# Designing a minibinder for an anti-sigma factor antagonist

How can a small helical protein cover an oily surface while also accommodating the charges around it? That is the problem posed by this anti-sigma factor antagonist from Thermomonosporaceae, where exposed phenylalanines, leucines and an isoleucine lie among acidic loops and arginines. Every structure and binding outcome here is computed, and none is measured.

Target sequence: MTAVDMVVFESDRHTTVLLSGELDRASCPEVRSRLRELVHRPLVLDVSGVEFFDADGLRTLHQCACSCQAKGTALALVGMRPFPARLCRILGLDKHIPMCESTEEALWCLLPRTDDEIRDWLSG

Starting binder, with 63 residues and three helices: MREEFRRFVRRKLYRLKRLFGLSDEELAELMEDFEEEARSSSDARRERRYERFFEDLEEFLRD

The predicted pose of the binder on its target:
């Protein structure tokens, strides 16, 4: 049986989940169940530790993003390896799920800018 | 990676190229990314896992 580990960090404005192991038919049901409880806030999903995705794994990520949208939140991915990332872009999954290089980039996608952040950005 | 498996993957990625209108350059990049992914895996059954992955993906896309 393929194992997956999830580590959850909750903050005021978002949740970050670190996944490691394999995201496949054996592990996806548990991952879907646990993520369902987390979609009420903007969600950063760090998959840098995921060594293998199968088709059910990719579907699980898509379903999670849809669940976030239904709650008025959003999902961003961090650390997806080049092959699954390029495949997701080809399949159009990135239209619903920003794929980011870092947690910082993910948070820029998911969270509203504060007035201070907007001023800093505009000052260039 | 066995040459027979490499040809299998190339055929599957070429079908993706046709289906989604990828350029020759995009196909080459996709194949390069896959080769790096496969090299980093130490799973002795990785070829069989990827064969199943591509077959499942193909069924998924036919719908």
């Amino acid at each position: 049986m393929t194992a997956v580990d999830m580590v959850v960090f909750e903050s005021d404005r978002h949740t970050t989940v670190l996944l490691s192991g394999e995201l496949d038919r054996a592990s996806c049901p548990e991952v879907r169940s646990r993520l369902r409880e987390l979609v009420h806030r903007p969600l950063v999903l760090d998959v840098s530790g995921v060594e293998f995705f199968d088709a059910d794994g990719l579907r699980t990520l898509h379903q999670c993003a849809c669940s976030c949208q239904a709650k008025g939140t959003a999902l961003a991915l961090v650390g997806m390896r080049p092959f699954p990332a390029r495949l997701c872009r080809i399949l159009g999954l990135d239209k619903h799920i920003p794929m980011c290089e870092s947690t910082e980039e993910a948070l820029w996608c998911l969270l509203p800018r504060t007035d201070d952040e907007i001023r800093d950005w505009l000052s260039g | 990676m066995r040459e027979e498996f490499r040809r299998f993957v190339r055929r599957k990625l070429y079908r993706l190229k046709r289906l989604f209108g990828l350029s020759d350059e995009e196909l080459a990049e996709l194949m390069e990314d896959f080769e790096e992914e496969a090299r980093s895996s130490s799973d002795a059954r990785r070829e069989r896992r990827y064969e199943r992955f591509f077959e499942d993906l193909e069924e998924f896309l036919r719908d």

Each variant is built from the incumbent, the best design so far, and compared with it. Substitutions are always in the binder.

## Variant 1

Problem: Glutamate 29 to valine, leucine 30 to isoleucine and phenylalanine 53 to histidine come together. Glu29 pairs with target Arg86, Leu30 contacts target Phe83, Arg86 and Ile90, and binder Phe53 meets target Asp54, Phe83 and Leu87. Should this variant bind worse than the incumbent?

Solution: Yes, far worse by prediction, and no reliable complex emerges. Removing a salt bridge while putting polar histidine against oily residues may be too costly.

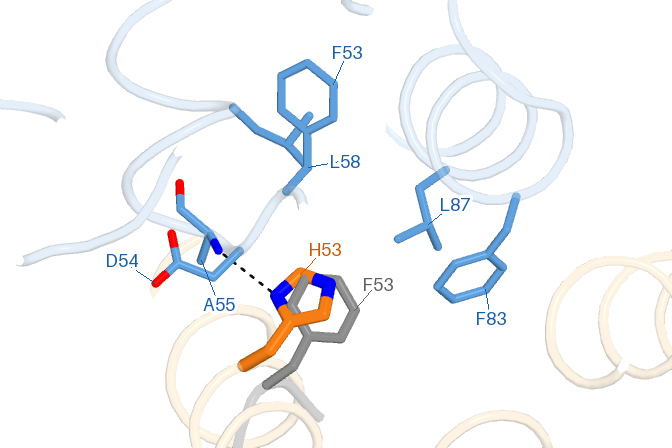
Phenylalanine 53 to histidine near target Asp54, Phe83 and Leu87, with the old side chain gray, the new one orange and target residues blue. These views use one predicted model apiece and draw its polar contacts as dashes; the description keeps to bonds found in a majority of the models.

## Variant 2

Problem: Summarise the predicted effect of leucine 22 to isoleucine, glutamate 29 to valine and aspartate 33 to valine. Leu22 touches target Ile90, both acids pair with target Arg86, and Asp33 also meets target Pro82 and Phe83.

Solution: Predicted binding is reduced. Ile22 and Val33 keep the nonpolar contacts, but both salt bridges to Arg86 vanish, the likeliest cause. Binder Phe53 also leaves target Phe83.

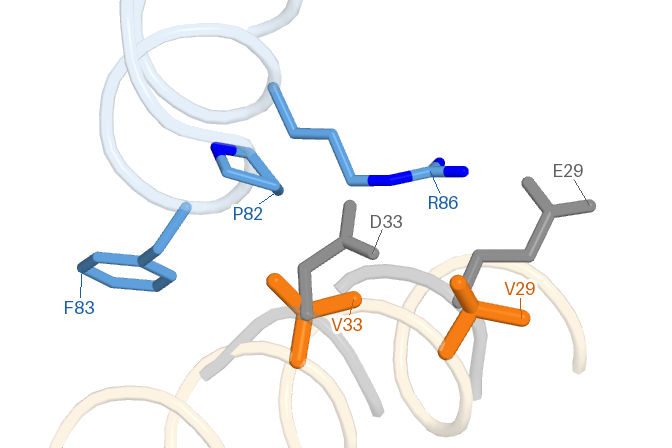
Aspartate 33 to valine and glutamate 29 to valine beside target Pro82, Phe83 and Arg86.

## Variant 3

Problem: Leu30 lies against target Phe83, Arg86 and Ile90, while Asp33 pairs with that arginine. Do leucine 30 to arginine and aspartate 33 to glutamate leave binding unchanged?

Solution: No, predicted binding falls steeply, and the placement becomes uncertain. Arg30 would bring positive charge into a largely oily pocket beside Arg86, a plausible clash.

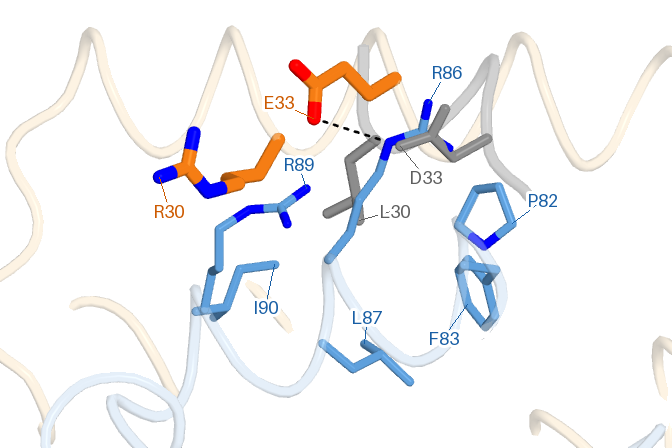
Leucine 30 to arginine and aspartate 33 to glutamate near target Phe83, Arg86 and Ile90.

## Variant 4

Problem: Is complex formation favoured or disfavoured by alanine 44 to proline with phenylalanine 53 to leucine? Ala44 has no lasting target contact, and binder Phe53 touches target Asp54, Phe83 and Leu87.

Solution: It is favoured in the prediction, and this variant becomes the incumbent. Leu53 keeps Asp54 and Phe83, Glu37 gains a salt bridge to target Arg81, and Phe60 reaches target Leu91. The smaller leucine may let the helices settle, or Pro44, still away from the target, may steady the start of helix 3.

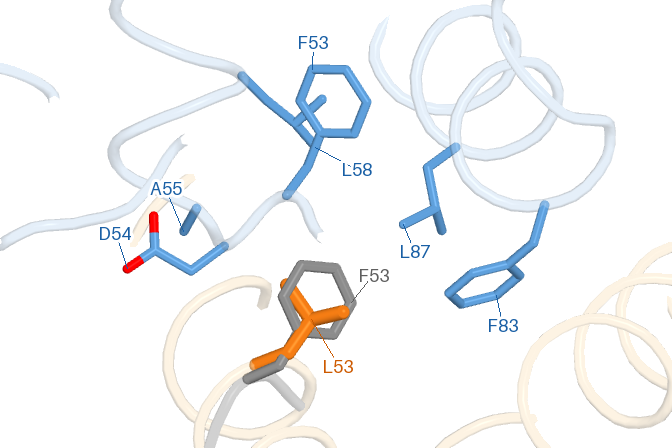
Phenylalanine 53 to leucine among target Asp54, Phe83 and Leu87.

## Variant 5

Problem: Which way does affinity move with aspartate 33 to glutamate and leucine 53 to isoleucine? Asp33 pairs with target Arg86, and Leu53 contacts target Asp54 and Phe83.

Solution: Predicted affinity moves sharply downward. Glu33 keeps the salt bridge, but Ile53 trades Phe83 for target Phe52. Isoleucine's branch near the backbone may fit poorly, although the longer acid could also be responsible.

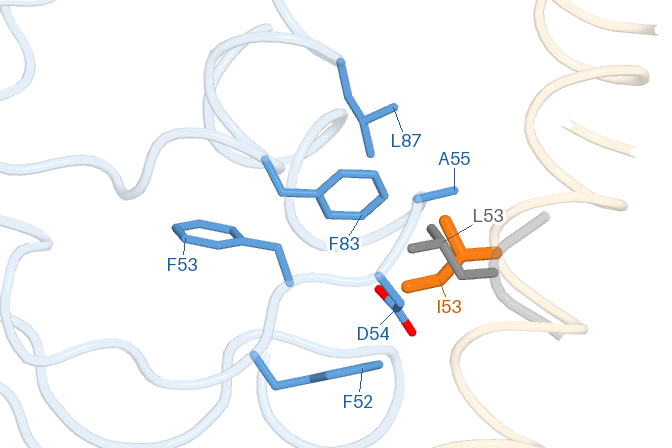
Leucine 53 to isoleucine near target Phe52, Asp54 and Phe83.

## Variant 6

Problem: Ser40 makes no steady target contact, and binder Phe54 rests on target Phe83. With serine 40 to arginine and phenylalanine 54 to leucine, does the variant retain less affinity?

Solution: No, it is predicted to hold more, and both substitutions are kept. Arg40 lies along target Arg81 despite their like charges, and Leu54 only grazes Phe83. These contacts do not readily explain the gain.

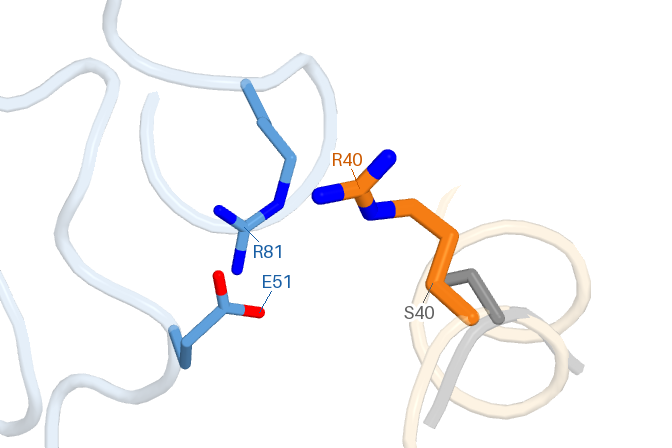
Serine 40 to arginine near target Glu51 and Arg81.

## Variant 7

Problem: Phe20 covers target Ile90 and Leu91, and Phe60 meets target Arg59 and Leu91. Should phenylalanine 20 to alanine with phenylalanine 60 to tyrosine bind worse than the incumbent?

Solution: No, predicted binding is about the same, so the incumbent stays. Ala20 hardly reaches Ile90, but Tyr60 preserves the ring's contacts. Binder Leu57 and Leu61 now touch Leu91, perhaps compensating.

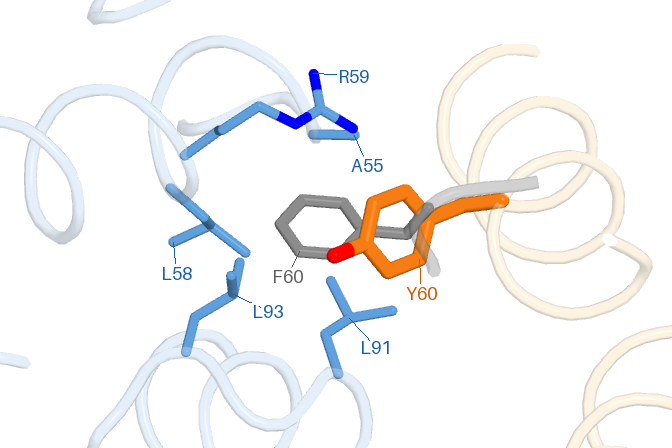
Phenylalanine 60 to tyrosine beside target Arg59 and Leu91.

## Variant 8

Problem: Summarise the predicted effect of glutamate 32 to arginine, serine 41 to arginine and tyrosine 50 to histidine. Of the old residues, only Tyr50 steadily touches the target, at Phe52.

Solution: Predicted binding is enhanced, and all three are carried forward. His50 keeps Phe52, while Arg32 makes no lasting contact. Arg41 and Arg46 pair with target Glu22, Arg40 pairs with target Glu51, and binder Asp43 no longer crowds Glu22. Better charge matching with the acidic loops probably helps.

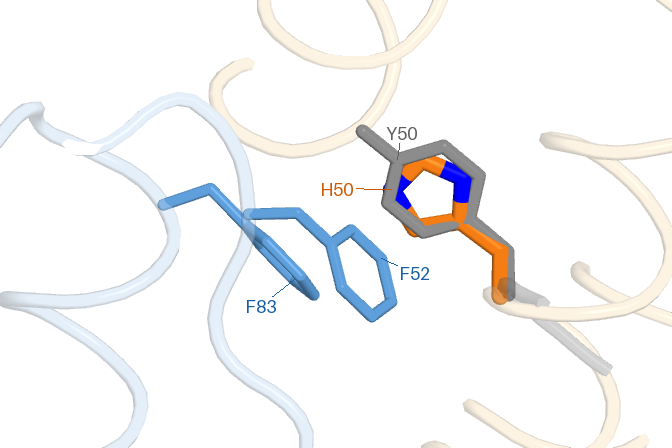
Tyrosine 50 to histidine near target Phe52 and Phe83.

## Variant 9

Problem: Do methionine 31 to glycine and phenylalanine 60 to methionine leave binding unchanged? Met31 has no steady target partner, while Phe60 now contacts target Leu58, Arg59, Leu91 and Leu93.

Solution: No, predicted binding drops greatly, with no dependable pose. Glycine may loosen helix 2, and flexible methionine may fill the pocket less well than a ring.

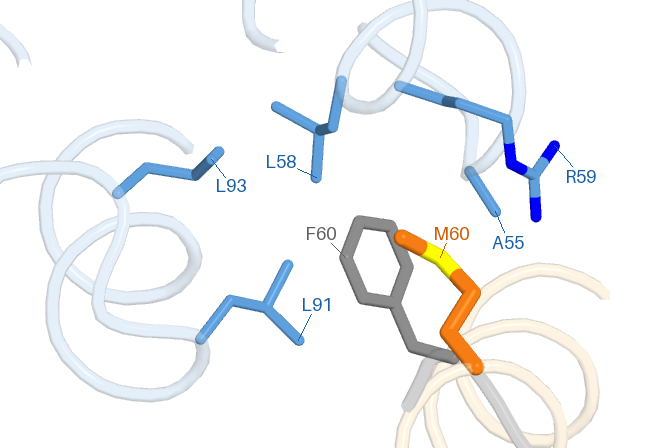
Phenylalanine 60 to methionine among target Leu58, Arg59, Leu91 and Leu93.

## Variant 10

Problem: Is complex formation favoured by methionine 31 to glycine, glutamate 51 to leucine and leucine 57 to valine? Of these binder residues, only Leu57 has a steady target partner, Leu87.

Solution: It is strongly disfavoured in the model. Val57 keeps Leu87 and adds target Leu91, while Gly31 and Leu51 stay off the interface. The contacts explain little, but glycine and valine both suit helices poorly.

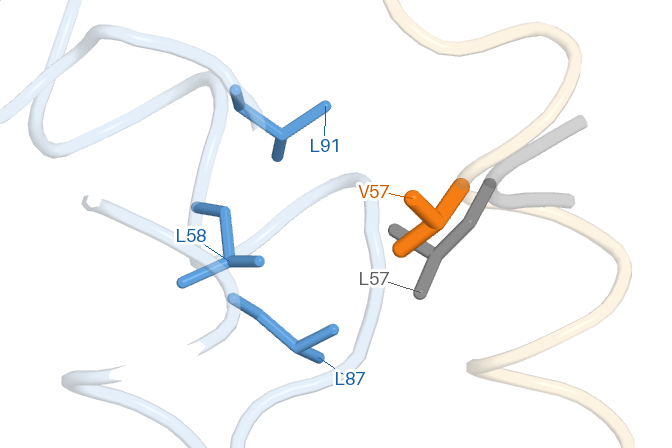
Leucine 57 to valine near target Leu58, Leu87 and Leu91.

## Variant 11

Problem: Neither Leu19 nor Ser42 steadily touches the target. Which way does affinity move with leucine 19 to alanine and serine 42 to asparagine?

Solution: Predicted affinity moves far downward, and no clear complex forms. The cause may lie within the binder, in helix 1 packing or the loop before helix 3.

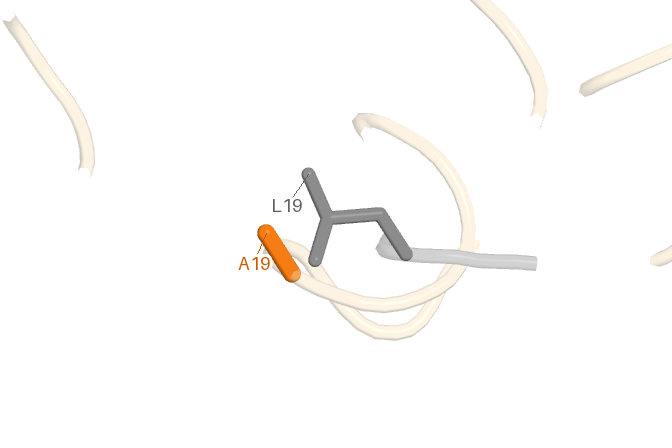
Leucine 19 to alanine, with no target residue close enough to draw.

## Variant 12

Problem: Does the variant with aspartate 33 to glutamate, arginine 49 to leucine and leucine 54 to methionine retain less affinity? Asp33 pairs with target Arg86, Arg49 pairs with target Glu22 and Asp24 while touching Phe52, and Leu54 brushes target Phe83.

Solution: Yes, much less by prediction, and the pose is unreliable. Leucine cannot replace Arg49's salt bridges, and Glu33 again accompanies a loss, though it is never tested alone.

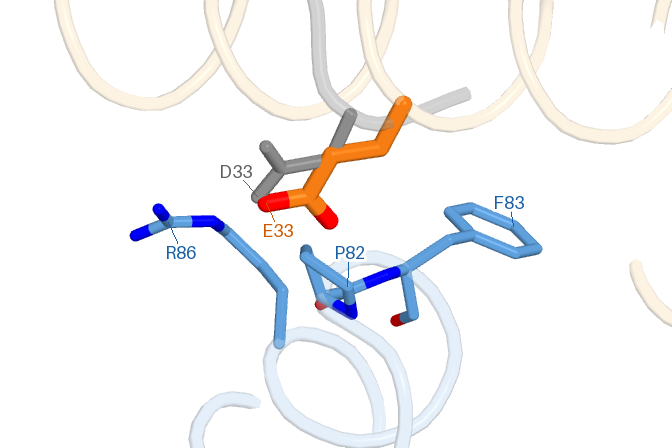
Aspartate 33 to glutamate, laid onto the earlier design's pose, near target Pro82, Phe83 and Arg86.

## Variant 13

Problem: Lys12 has no regular target contact, and Phe60 sits among target Leu58, Arg59, Leu91 and Leu93. Should lysine 12 to leucine with phenylalanine 60 to methionine bind worse?

Solution: Yes, it is expected to bind far worse, with no trustworthy placement. Met60 now accompanies large losses with different partners, suggesting that this pocket prefers a ring.

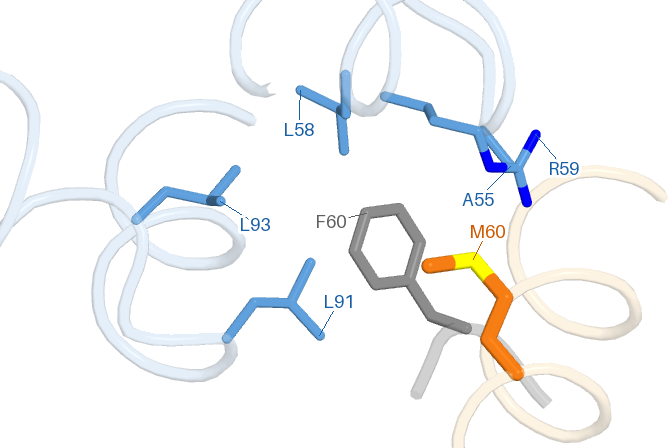
Phenylalanine 60 to methionine beside target Leu58, Arg59, Leu91 and Leu93.

## Variant 14

Problem: Summarise the predicted effect of leucine 30 to valine, aspartate 33 to tryptophan and phenylalanine 34 to valine. All three old residues touch target Phe83, and Leu30 and Asp33 also engage target Arg86.

Solution: Predicted binding is greatly reduced, and the arrangement is uncertain. The smaller valines probably uncover Phe83, while bulky tryptophan cannot form a salt bridge.

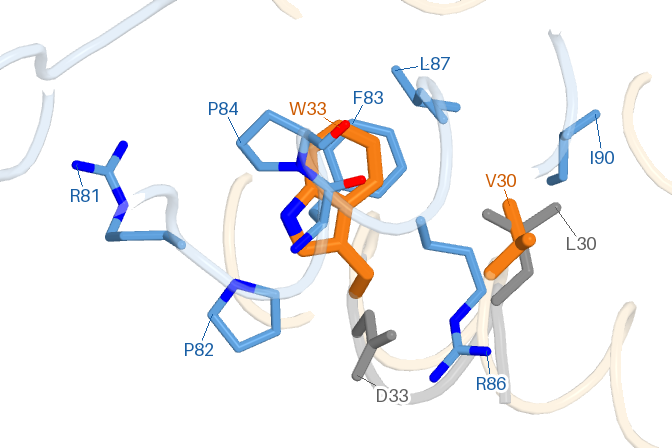
Aspartate 33 to tryptophan and leucine 30 to valine, laid onto the earlier design's pose, near target Phe83, Arg86 and Ile90.

## Variant 15

Problem: Do leucine 13 to isoleucine and leucine 61 to glycine leave binding unchanged? Leu13 lacks a steady target contact, and Leu61 just skims target Leu91.

Solution: No, predicted binding goes far down, without a convincing pose. So little direct contact is at stake that weakened packing between the binder's helices seems more likely.

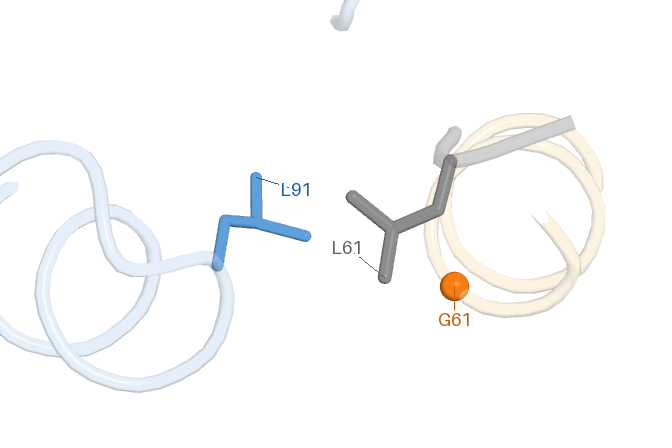
Leucine 61 to glycine near target Leu91.

## Variant 16

Problem: Is complex formation favoured by arginine 40 to methionine, arginine 46 to histidine and phenylalanine 60 to glutamate? Arg40 pairs with target Glu51, Arg46 pairs with target Glu22 and hydrogen-bonds to the Glu51 backbone, and Phe60 occupies the target's leucine pocket.

Solution: It is heavily disfavoured in the prediction. Met40 and His46 touch target Arg81 and Phe52, respectively, but lose those polar links. Glu60 pairs with target Arg59 yet abandons the leucines, apparently a poor exchange.

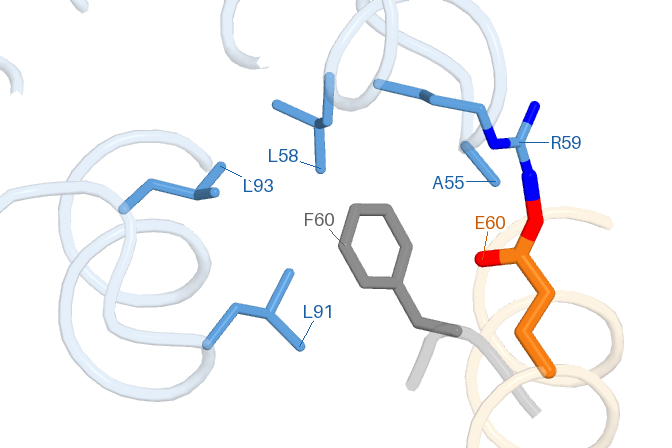
Phenylalanine 60 to glutamate near target Leu58, Arg59, Leu91 and Leu93.

## Variant 17

Problem: Which way does affinity move with arginine 40 to glutamate, histidine 50 to tryptophan and aspartate 63 to glutamine? The old residues engage target Glu51, Phe52 and Arg59, respectively, and Arg40 also flanks target Arg81.

Solution: Predicted affinity moves steeply downward. Glu40 pairs with Arg81, but binder Glu37 loses that bridge, and Gln63 scarcely touches Arg59. Trp50 adds target Phe83 while Arg46 leaves Phe52. The new contacts seem to displace useful ones.

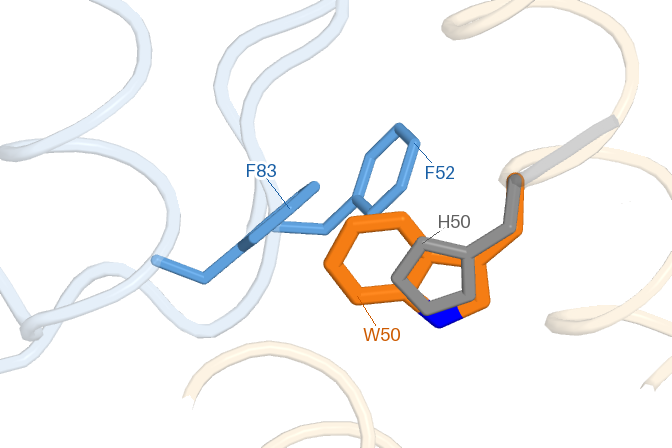
Histidine 50 to tryptophan beside target Phe52 and Phe83.

## Variant 18

Problem: Phe5 and Ser42 make no lasting target contacts. With phenylalanine 5 to valine and serine 42 to asparagine, does the variant retain less affinity?

Solution: Yes, far less is predicted, and no secure pose appears. Contacts cannot explain this. Asn42 recurs from variant 11 and may disturb the loop, or Val5 may weaken the fold.

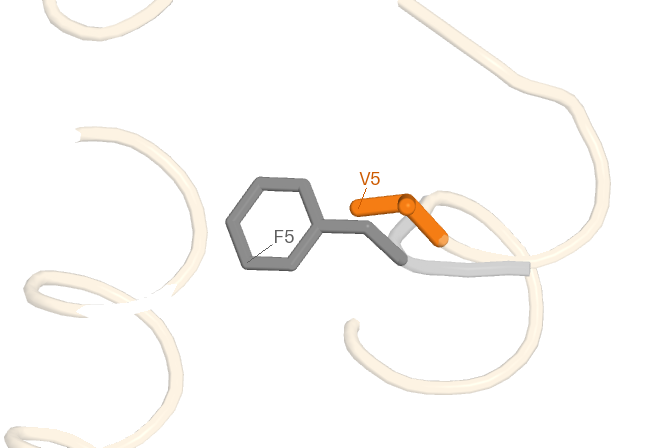
Phenylalanine 5 to valine, with no target residue near enough to show.

## Variant 19

Problem: Glu35 has no steady target partner, and Leu57 rests on target Leu87. Should glutamate 35 to valine with leucine 57 to valine bind worse than the incumbent?

Solution: Yes, far worse by prediction, with the placement in doubt. Both valines may strain their helices, and Val57 also appears in the large loss of variant 10.

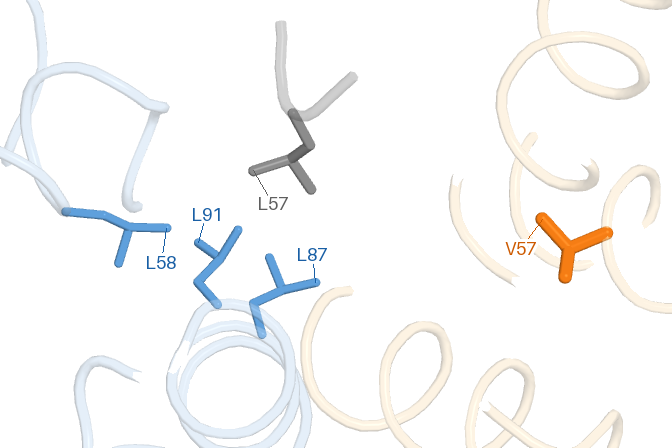
Leucine 57 to valine, laid onto the earlier design's pose, near target Leu58, Leu87 and Leu91.

## What this target wants

The best design is variant 8, which carries Arg32, Arg40, Arg41, Pro44, His50, Leu53 and Leu54. It is predicted to bind far better than the starting binder, with a confidently modelled interface.

Final sequence: MREEFRRFVRRKLYRLKRLFGLSDEELAELMRDFEEEARRRSDPRRERRHERLLEDLEEFLRD

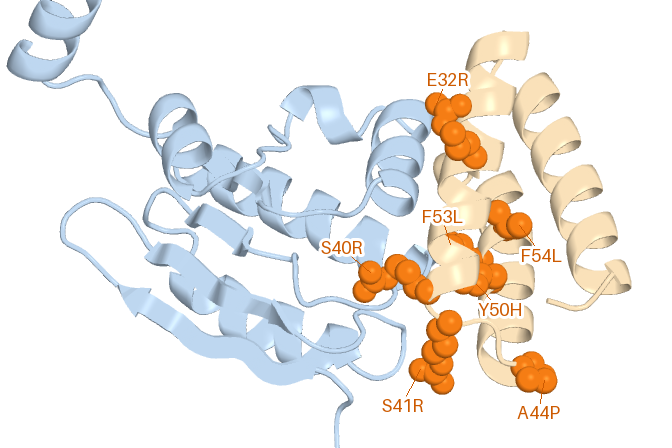
The final complex, with the target pale blue, the binder pale orange and side chains that differ from the start as orange spheres.

The predictions favour a nonpolar centre. Binder Leu30 and Phe34 cover target Phe83, Leu53 and Leu57 meet target Leu87, and Phe20 and Leu22 meet target Ile90, although Phe20 appears replaceable alongside Tyr60. Position 60 seems to need an aromatic ring against target Leu91 and its neighbours.

Around that centre, they favour matched charges. Binder Glu29 and Asp33 pair with target Arg86, Glu37 with target Arg81, and Asp63 with target Arg59. Arginines at binder positions 40, 41, 46 and 49 face the target's Glu22, Asp24 and Glu51, with His50 against target Phe52.

Because substitutions always come in groups, individual effects remain inferences. The predictions discourage stripping these salt bridges, lengthening Asp33, placing charge at binder positions 30 or 60, and introducing glycine, valine or isoleucine into the helices. They also favour keeping Ser42 and the large nonpolar residues of helix 1, even where these make no steady contact with the target.